Scientist: The target is bacterial large ribosomal subunit protein uL22: MEARAYLRNARIAPRKVQIVLDLIRNKPVDIALATLELTPKAASPMVAKLLKSAMANAENNHNMNKDDLYVSECFVCPGPIMKRVMPRAQGRAFRILKRTSHITLVVKEKE
The starting minibinder has 66 residues: GKYVAYDLDFSEGDKEYYLLKNKNSDEIIFLLIDLKKNKVYYRKADSYEDIDEKFKLFLEEVKKLQ

Computed backbone of the complex, before any changes:
Amino acid sequence: MEARAYLRNARIAPRKVQIVLDLIRNKPVDIALATLELTPKAASPMVAKLLKSAMANAENNHNMNKDDLYVSECFVCPGPIMKRVMPRAQGRAFRILKRTSHITLVVKEKE
Amino acid sequence: GKYVAYDLDFSEGDKEYYLLKNKNSDEIIFLLIDLKKNKVYYRKADSYEDIDEKFKLFLEEVKKLQ
């Protein structure tokens, strides 16, 4: 039995998320949270929040024991590319591309 | 969180070693975060008994996995 949490349209590039997800894949959730708190990467806080949501879903919706959870799957997919128009002096505007991410975390109880 | 992290006075380049102490029990976890290889290693110990020997075993285990 598993529990999931999703974050859609996260304002961070998928590559930056992937680096952080690789640190926590297949780790007990308590180790994963400690790792995220100690890792000074841009995605660490949002992944930690999402992991806490997955743990809450496991406990509240599936009656799982939080002490027995591990990150069984985690992945990121590219979301929409946002095209922002930056204000400029003298009436010229220019566009920049901002990548977004769809992040999925799955937790299971240890066997 | 559940643990208080102590930075161990022991490092090798981009490898950071920590001791995680459970706030409510004698549980201790050795944690290595290797950002160069993008890997995390850990080992649980149930108490402070023989902690130096347990840490040496952790270091040996990590070296075999690298």
Where do they meet?

Colleague: Binder strands lie across a largely helical patch, where the target's Leu23, Ile31, Ala34 and Leu38 offer nonpolar surface and its Asp22, Asp30 and Asp67 offer negative charge. Every structure and outcome here is a model's prediction, not a measurement.

Scientist: Each step alters the binder's parent sequence, the best so far. What about glycine 1 to glutamine, leucine 20 to methionine, leucine 31 to tyrosine and tyrosine 42 to leucine?

Colleague: Gly1 grazes the target's Glu37, Leu20 meets its Ala34, Leu31 brushes its Ile31, Thr35 and Leu38, and Tyr42 covers its Lys27, Pro28 and Ile31. Predicted affinity falls, and no reliable binding mode emerges. Crowding at 31 or lost ring surface at 42 could contribute, but the substitutions cannot be separated.

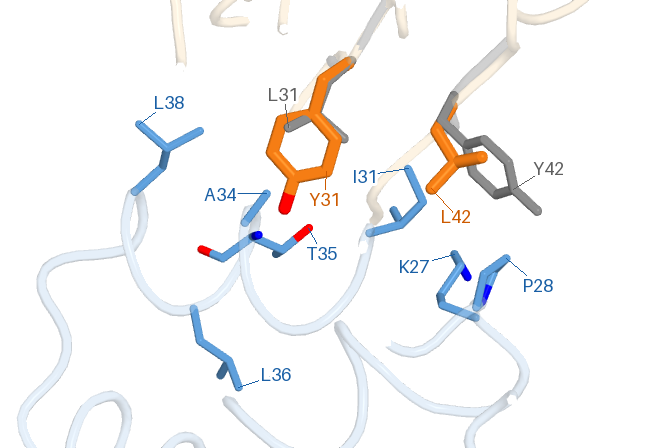
Tyrosine 42 to leucine and leucine 31 to tyrosine on the parent pose near target Lys27, Ile31 and Leu38, with old side chains gray, new ones orange and target residues blue. These views use one predicted model apiece and draw its polar contacts as dashes; the text goes by what most predictions agree on, which may be fewer bonds.

Scientist: And isoleucine 28 to valine?

Colleague: Ile28, in the third strand, has no lasting contact with the target. Predicted affinity is about the same. Valine makes no contact either, and probably suits the strand similarly, being another beta-branched residue.

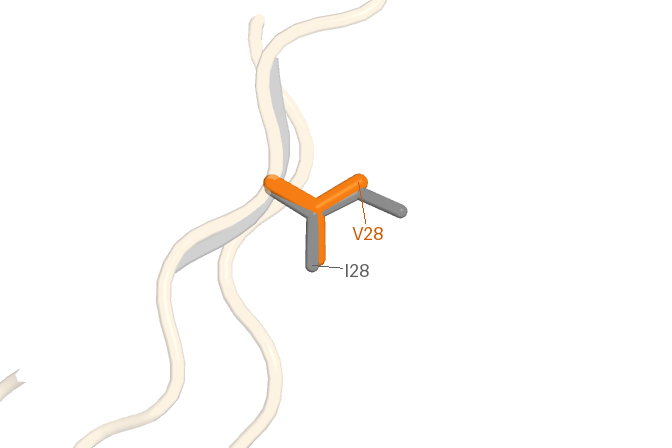
Isoleucine 28 to valine, with no target residue close enough to show.

Scientist: What of lysine 2 to asparagine with valine 40 to isoleucine?

Colleague: Lys2 forms salt bridges with the target's Asp30 and Asp67, while Val40 rests against its Leu23 and Lys27. The pair is expected to reduce affinity, and the binder's placement becomes uncertain. Neutral asparagine cannot form salt bridges, though the larger isoleucine may also fit poorly.

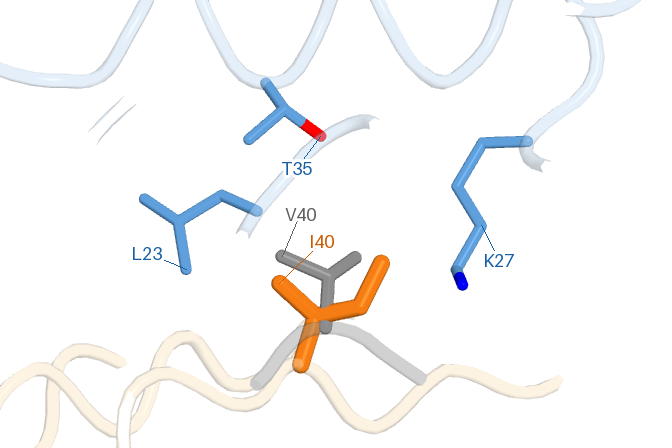
Valine 40 to isoleucine beside target Leu23, Lys27 and Thr35.

Scientist: Suppose we change asparagine 38 to tyrosine.

Colleague: Asn38, in the fourth strand, hydrogen-bonds to the target's Asp22 and the backbone of its Ile19. Predicted affinity hardly moves. The ring leans on that Ile19, perhaps trading polar bonds for comparable nonpolar contact.

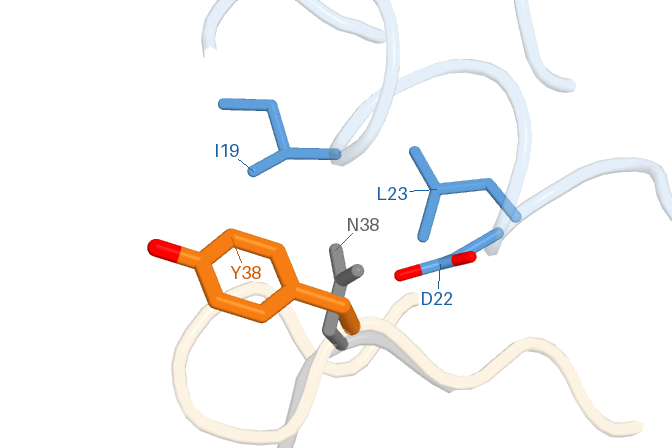
Asparagine 38 to tyrosine near target Ile19, Asp22 and Leu23.

Scientist: How about leucine 32 to histidine with asparagine 38 to glycine?

Colleague: Leu32 doesn't engage the target, and Asn38 has those hydrogen bonds. This step is expected to enhance affinity and gives the new parent sequence. His32 makes no contact, Gly38 skims the target's Asp22 and Leu23, and binder Leu35 now reaches that leucine. Glycine may let the neighboring loop settle closer, but histidine could share the credit.

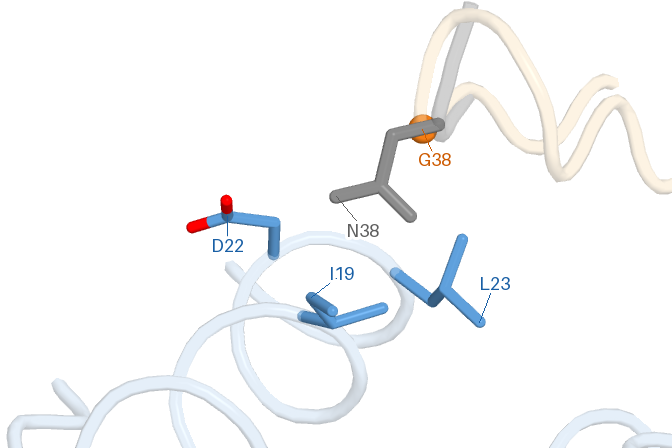
Asparagine 38 to glycine near target Ile19, Asp22 and Leu23.

Scientist: Next come tyrosine 18 to phenylalanine, glycine 38 to tyrosine, valine 40 to tyrosine and tyrosine 42 to isoleucine.

Colleague: Tyr18 lies against the target's Leu38. Gly38, Val40 and Tyr42 line the stretch from its Asp22 to its Ile31. Predicted affinity falls sharply, with no dependable arrangement of the chains. Tyrosine was tolerated at 38 earlier, so added bulk at 40 or the missing ring at 42 seems more suspect.

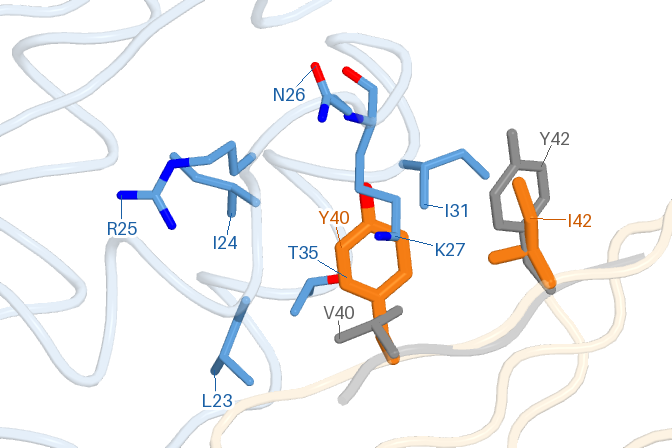
Tyrosine 42 to isoleucine and valine 40 to tyrosine on the parent pose, near target Leu23, Lys27 and Ile31.

Scientist: What does isoleucine 51 to valine do?

Colleague: Ile51 sits in the binder's helix, off the interface. The substitution is expected to reduce affinity greatly, and the model cannot place the binder reliably. Target contacts don't explain this; the lost methyl group might support the binder's own core.

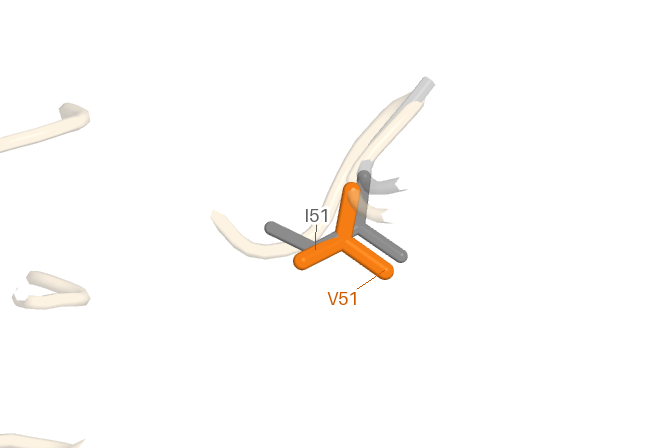
Isoleucine 51 to valine on the parent pose, with no target residue nearby.

Scientist: And aspartate 7 to alanine?

Colleague: Asp7 is a loop residue with no persistent target partner. Predicted affinity rises, so Ala7 joins the parent sequence. Alanine has no partner either, leaving the gain unexplained by contacts, although removing negative charge might help near an acidic patch.

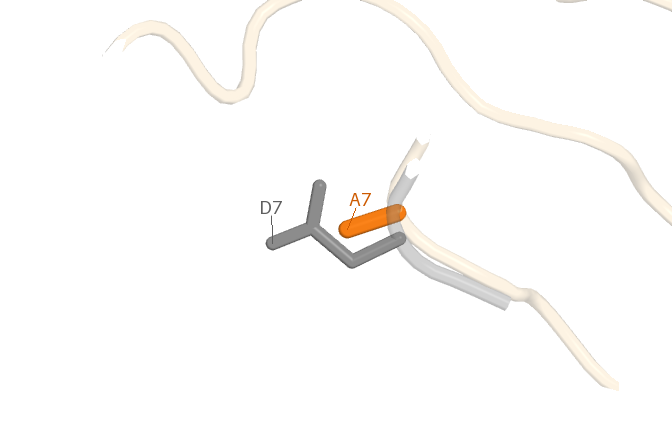
Aspartate 7 to alanine, with no target residue in range.

Scientist: Take alanine 5 to proline with lysine 39 to glutamine.

Colleague: Ala5, in the first strand, sits against the target's Leu38, and Lys39 just reaches its Leu23. Together the substitutions are expected to reduce affinity. Both new residues touch those partners only lightly. Binder Tyr3 gains the target's Ile31, but binder Leu20 and Ile33 lose its Ala34 and Leu38, respectively, and binder Lys44 nears its like-charged Lys110. The sheet may sit less favorably in this combination.

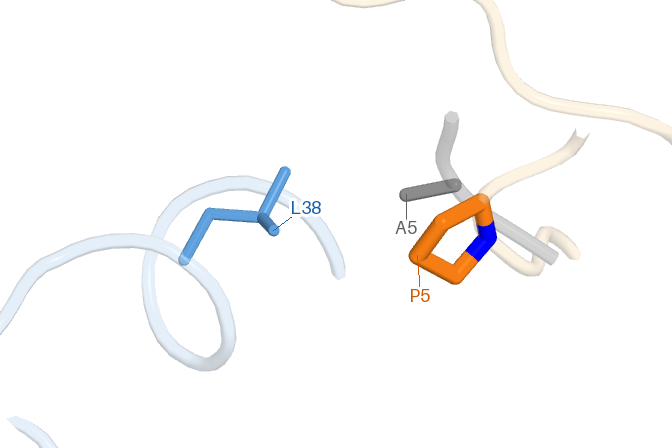
Alanine 5 to proline beside target Leu38.

Scientist: What about aspartate 26 to proline with isoleucine 29 to valine?

Colleague: Asp26 is in a loop clear of the target, while Ile29 contacts the target's Ile31. There is a large fall in predicted affinity, and no convincing complex. Proline may distort the loop leading into the third strand, but this step cannot separate that from the shorter side chain at 29.

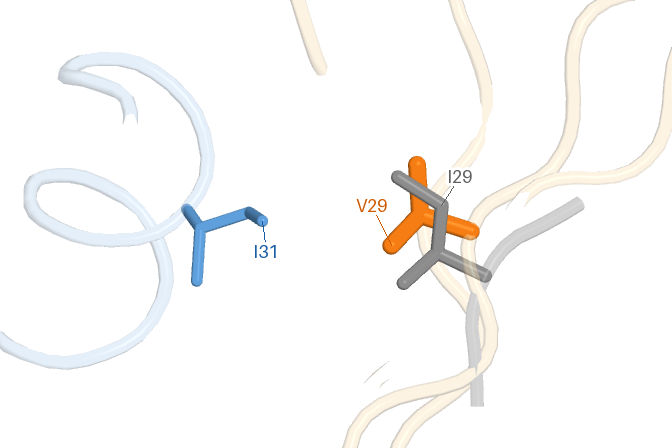
Isoleucine 29 to valine beside target Ile31.

Scientist: Now tyrosine 3 to tryptophan, tyrosine 18 to aspartate, leucine 35 to isoleucine and tyrosine 42 to glutamine.

Colleague: Tyr3 meets the target's Asp30, Tyr18 its Leu38, Leu35 its Leu23, and Tyr42 its Lys27, Pro28 and Ile31. Predicted affinity falls steeply, leaving the binding mode unresolved. Replacing rings with aspartate and glutamine plausibly strips away nonpolar contact, though no single substitution can be blamed.

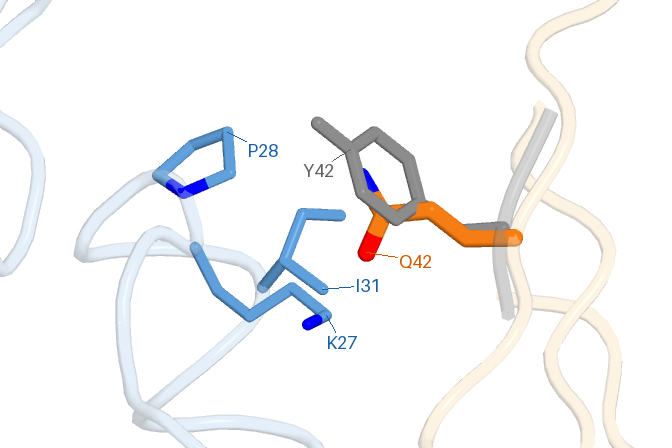
Tyrosine 42 to glutamine on the parent pose, near target Lys27, Pro28 and Ile31.

Scientist: And tyrosine 3 to tryptophan alone?

Colleague: Tyr3 lies in the first strand, against the target's Asp30. Even alone, the substitution is expected to reduce affinity. Tryptophan hydrogen-bonds to that aspartate, but its larger ring system may fit less snugly. A new hydrogen bond need not be a net gain.

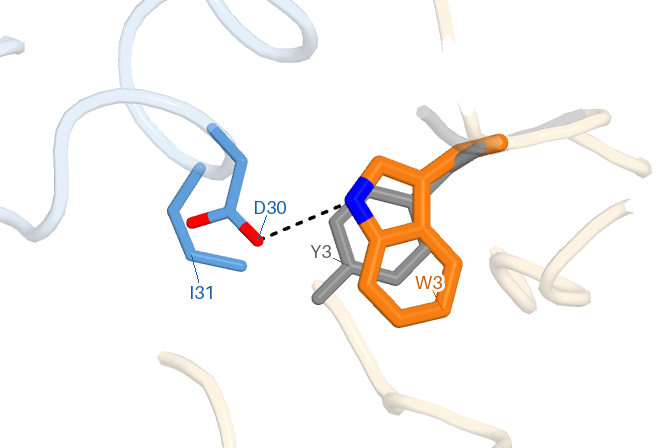
Tyrosine 3 to tryptophan near target Asp30 and Ile31.

Scientist: What happens with leucine 31 to proline?

Colleague: Leu31, in the middle of the third strand, lightly contacts the target's Ile31, Thr35 and Leu38. Predicted affinity falls a long way, and no trustworthy placement remains. Proline lacks a backbone amide hydrogen, so it probably disrupts the sheet that presents the binding residues.

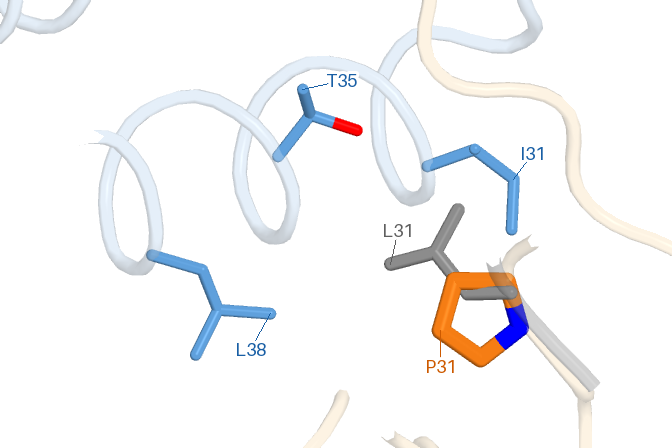
Leucine 31 to proline on the parent pose, near target Ile31, Thr35 and Leu38.

Scientist: And lysine 39 to proline?

Colleague: Lys39, in the fourth strand, only brushes the target's Leu23. The expected effect is reduced affinity. Proline contacts the target's Leu23, Lys27, Ile31 and Thr35, but that broader reach may reflect a distorted strand or shifted binder rather than a better fit.

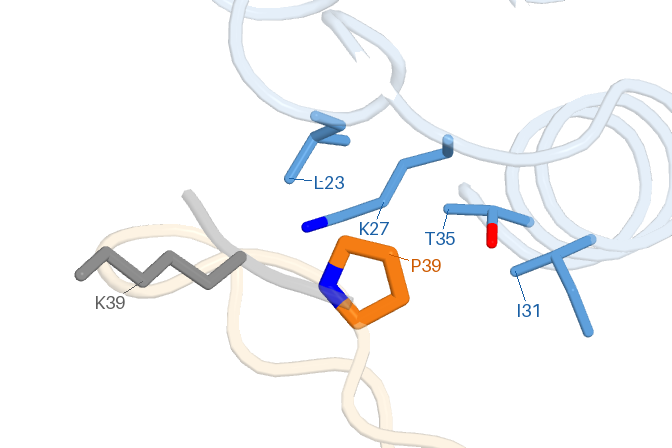
Lysine 39 to proline, with the parent laid onto the new pose, near target Leu23, Lys27, Ile31 and Thr35.

Scientist: Consider leucine 20 to lysine with isoleucine 29 to proline.

Colleague: Leu20 covers the target's Ala34, and Ile29 its Ile31. This step is expected to reduce affinity severely, and the docking is uncertain. A charge against nonpolar surface and a proline within a strand could each do harm.

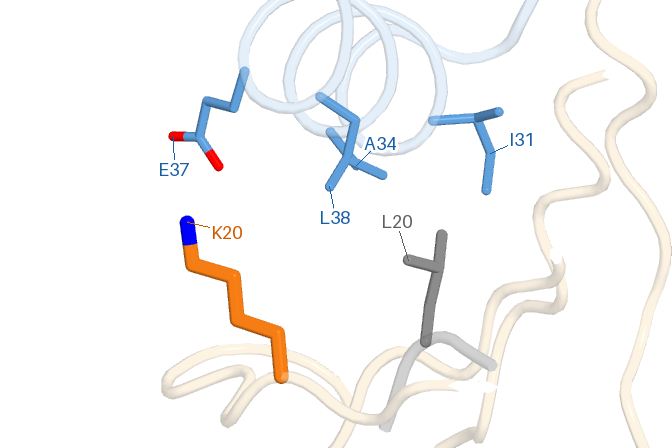
Leucine 20 to lysine on the parent pose, near target Ile31, Ala34, Glu37 and Leu38.

Scientist: What of isoleucine 28 to leucine, glycine 38 to asparagine, tyrosine 42 to leucine and aspartate 52 to glutamate?

Colleague: Ile28 and Asp52 are off the interface. Gly38 skims the target's Asp22 and Leu23, and Tyr42 spans its Lys27, Pro28 and Ile31. Predicted affinity falls heavily. Leu42 keeps only the target's Ile31, which binder Ile29 loses and Tyr3 gains. Asn38 meets the target's Ile19 without its former hydrogen bonds, and binder Leu35 reaches its Lys41. Reduced coverage at 42 is a plausible cause, though not an isolated one.

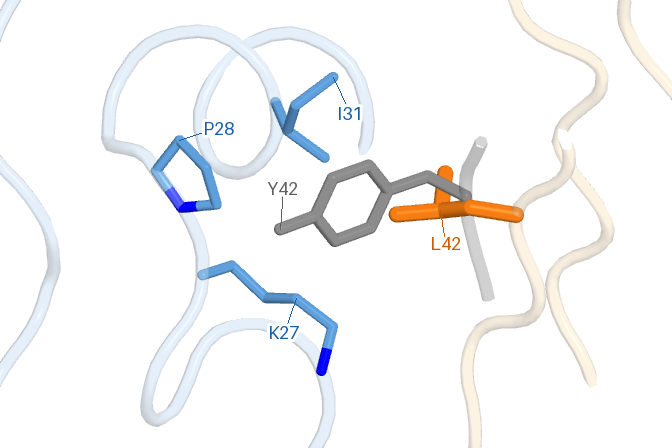
Tyrosine 42 to leucine near target Lys27, Pro28 and Ile31.

Scientist: How does leucine 35 to lysine fare?

Colleague: Leu35 extends from a loop onto the target's Leu23. The fall in predicted affinity is large. Lysine leaves that leucine and merely grazes the target's Pro40, suggesting that this spot needs a nonpolar side chain.

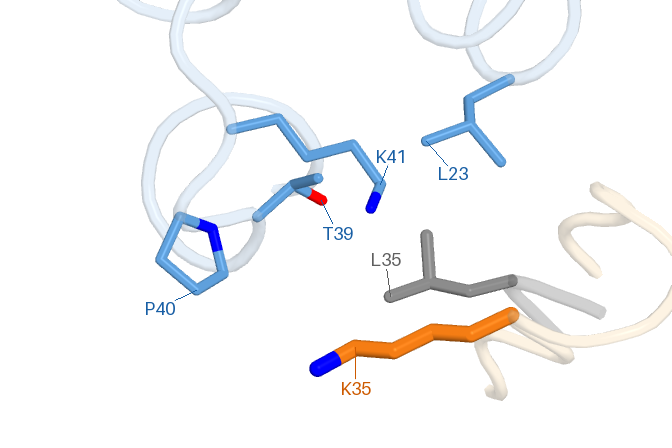
Leucine 35 to lysine near target Leu23, Pro40 and Lys41.

Scientist: What about alanine 5 to proline, tyrosine 6 to glutamine, isoleucine 29 to valine and lysine 39 to glutamine?

Colleague: Ala5 meets the target's Leu38, Ile29 its Ile31, and Lys39 the edge of its Leu23; Tyr6 has no regular partner. Predicted affinity rises, and all four enter the parent sequence. Pro5 and Gln39 make light contacts, Gln6 makes none, and Val29 retains the target's Ile31. Binder Ile33 gains the target's Leu23, while binder Lys44 approaches its Lys110.

Pro5 and Gln39 fared worse as a pair, so Gln6, Val29 or both apparently change the balance. Valine's presence here also points toward Pro26 in that earlier loss.

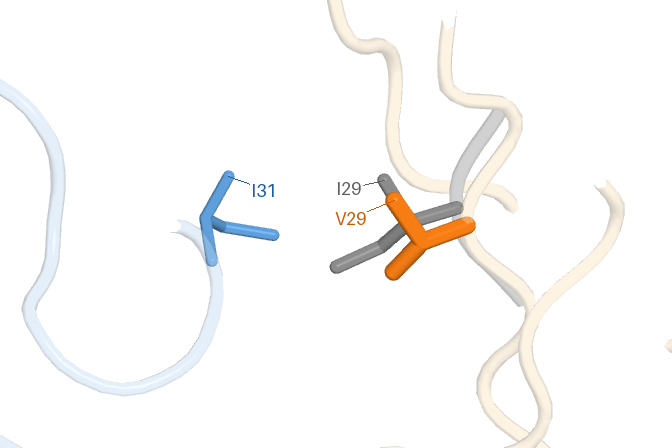
Isoleucine 29 to valine next to target Ile31.

Scientist: And lysine 2 to histidine?

Colleague: Lys2 reaches from the amino-terminal loop to pair with the target's Asp30 and Asp67. Histidine is expected to reduce affinity sharply. It holds no stable contact, binder Ile33 loses the target's Leu23, and binder Lys44 leaves its Lys110. Shorter and mostly neutral, histidine probably cannot replace the salt bridges, consistent with the earlier asparagine variant.

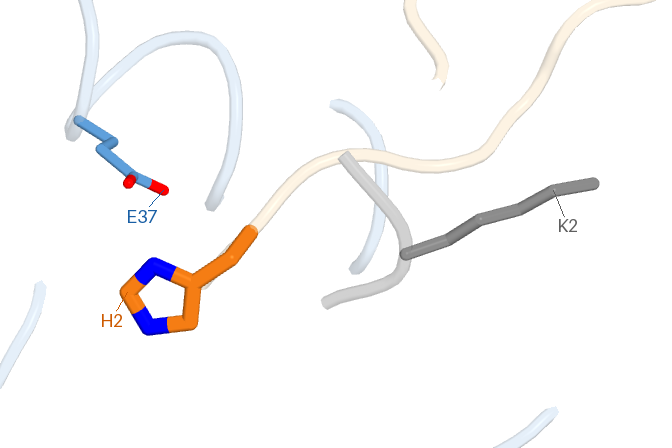
Lysine 2 to histidine, with the parent laid onto the new pose, near target Glu37.

Scientist: Which design is best overall?

Colleague: The one carrying Pro5, Gln6, Ala7, Val29, His32, Gly38 and Gln39, with a confidently modelled interface and predicted affinity far above the start: GKYVPQALDFSEGDKEYYLLKNKNSDEIVFLHIDLKKGQVYYRKADSYEDIDEKFKLFLEEVKKLQ

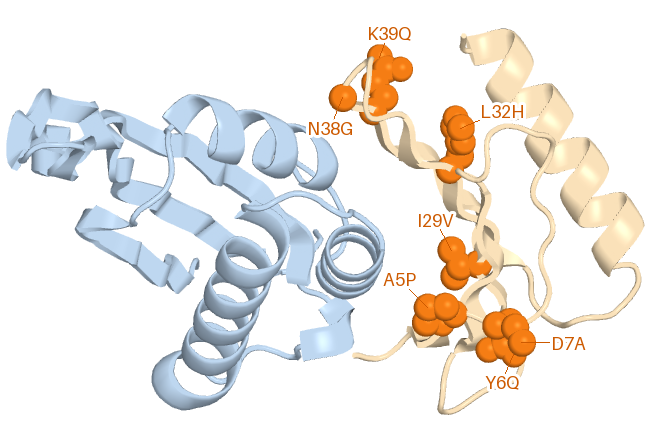
The final complex, target pale blue and binder pale orange, with side chains that differ from the start as orange spheres.

Scientist: So what does this target want from a binder?

Colleague: The predictions favor a long, positive side chain at binder position 2, facing the target's Asp30 and Asp67, and tyrosine over tryptophan at 3. They favor nonpolar cover for the target's Leu23, supplied by binder Ile33, Leu35 and Val40, and for its Ile31, supplied by binder Tyr3, Val29 and Tyr42. Binder Tyr18 covers the target's Leu38. The rings at 18 and 42 look worth keeping, although neither is replaced alone. Glycine suits 38 alongside His32, and the original hydrogen bonds there appear dispensable.

They disfavor lysine at 35, proline at 31 or 39, and shortening Ile51, even though it lies off the interface. Proline at 5 depends on its company, so substitutions are best judged in the sequence that carries them.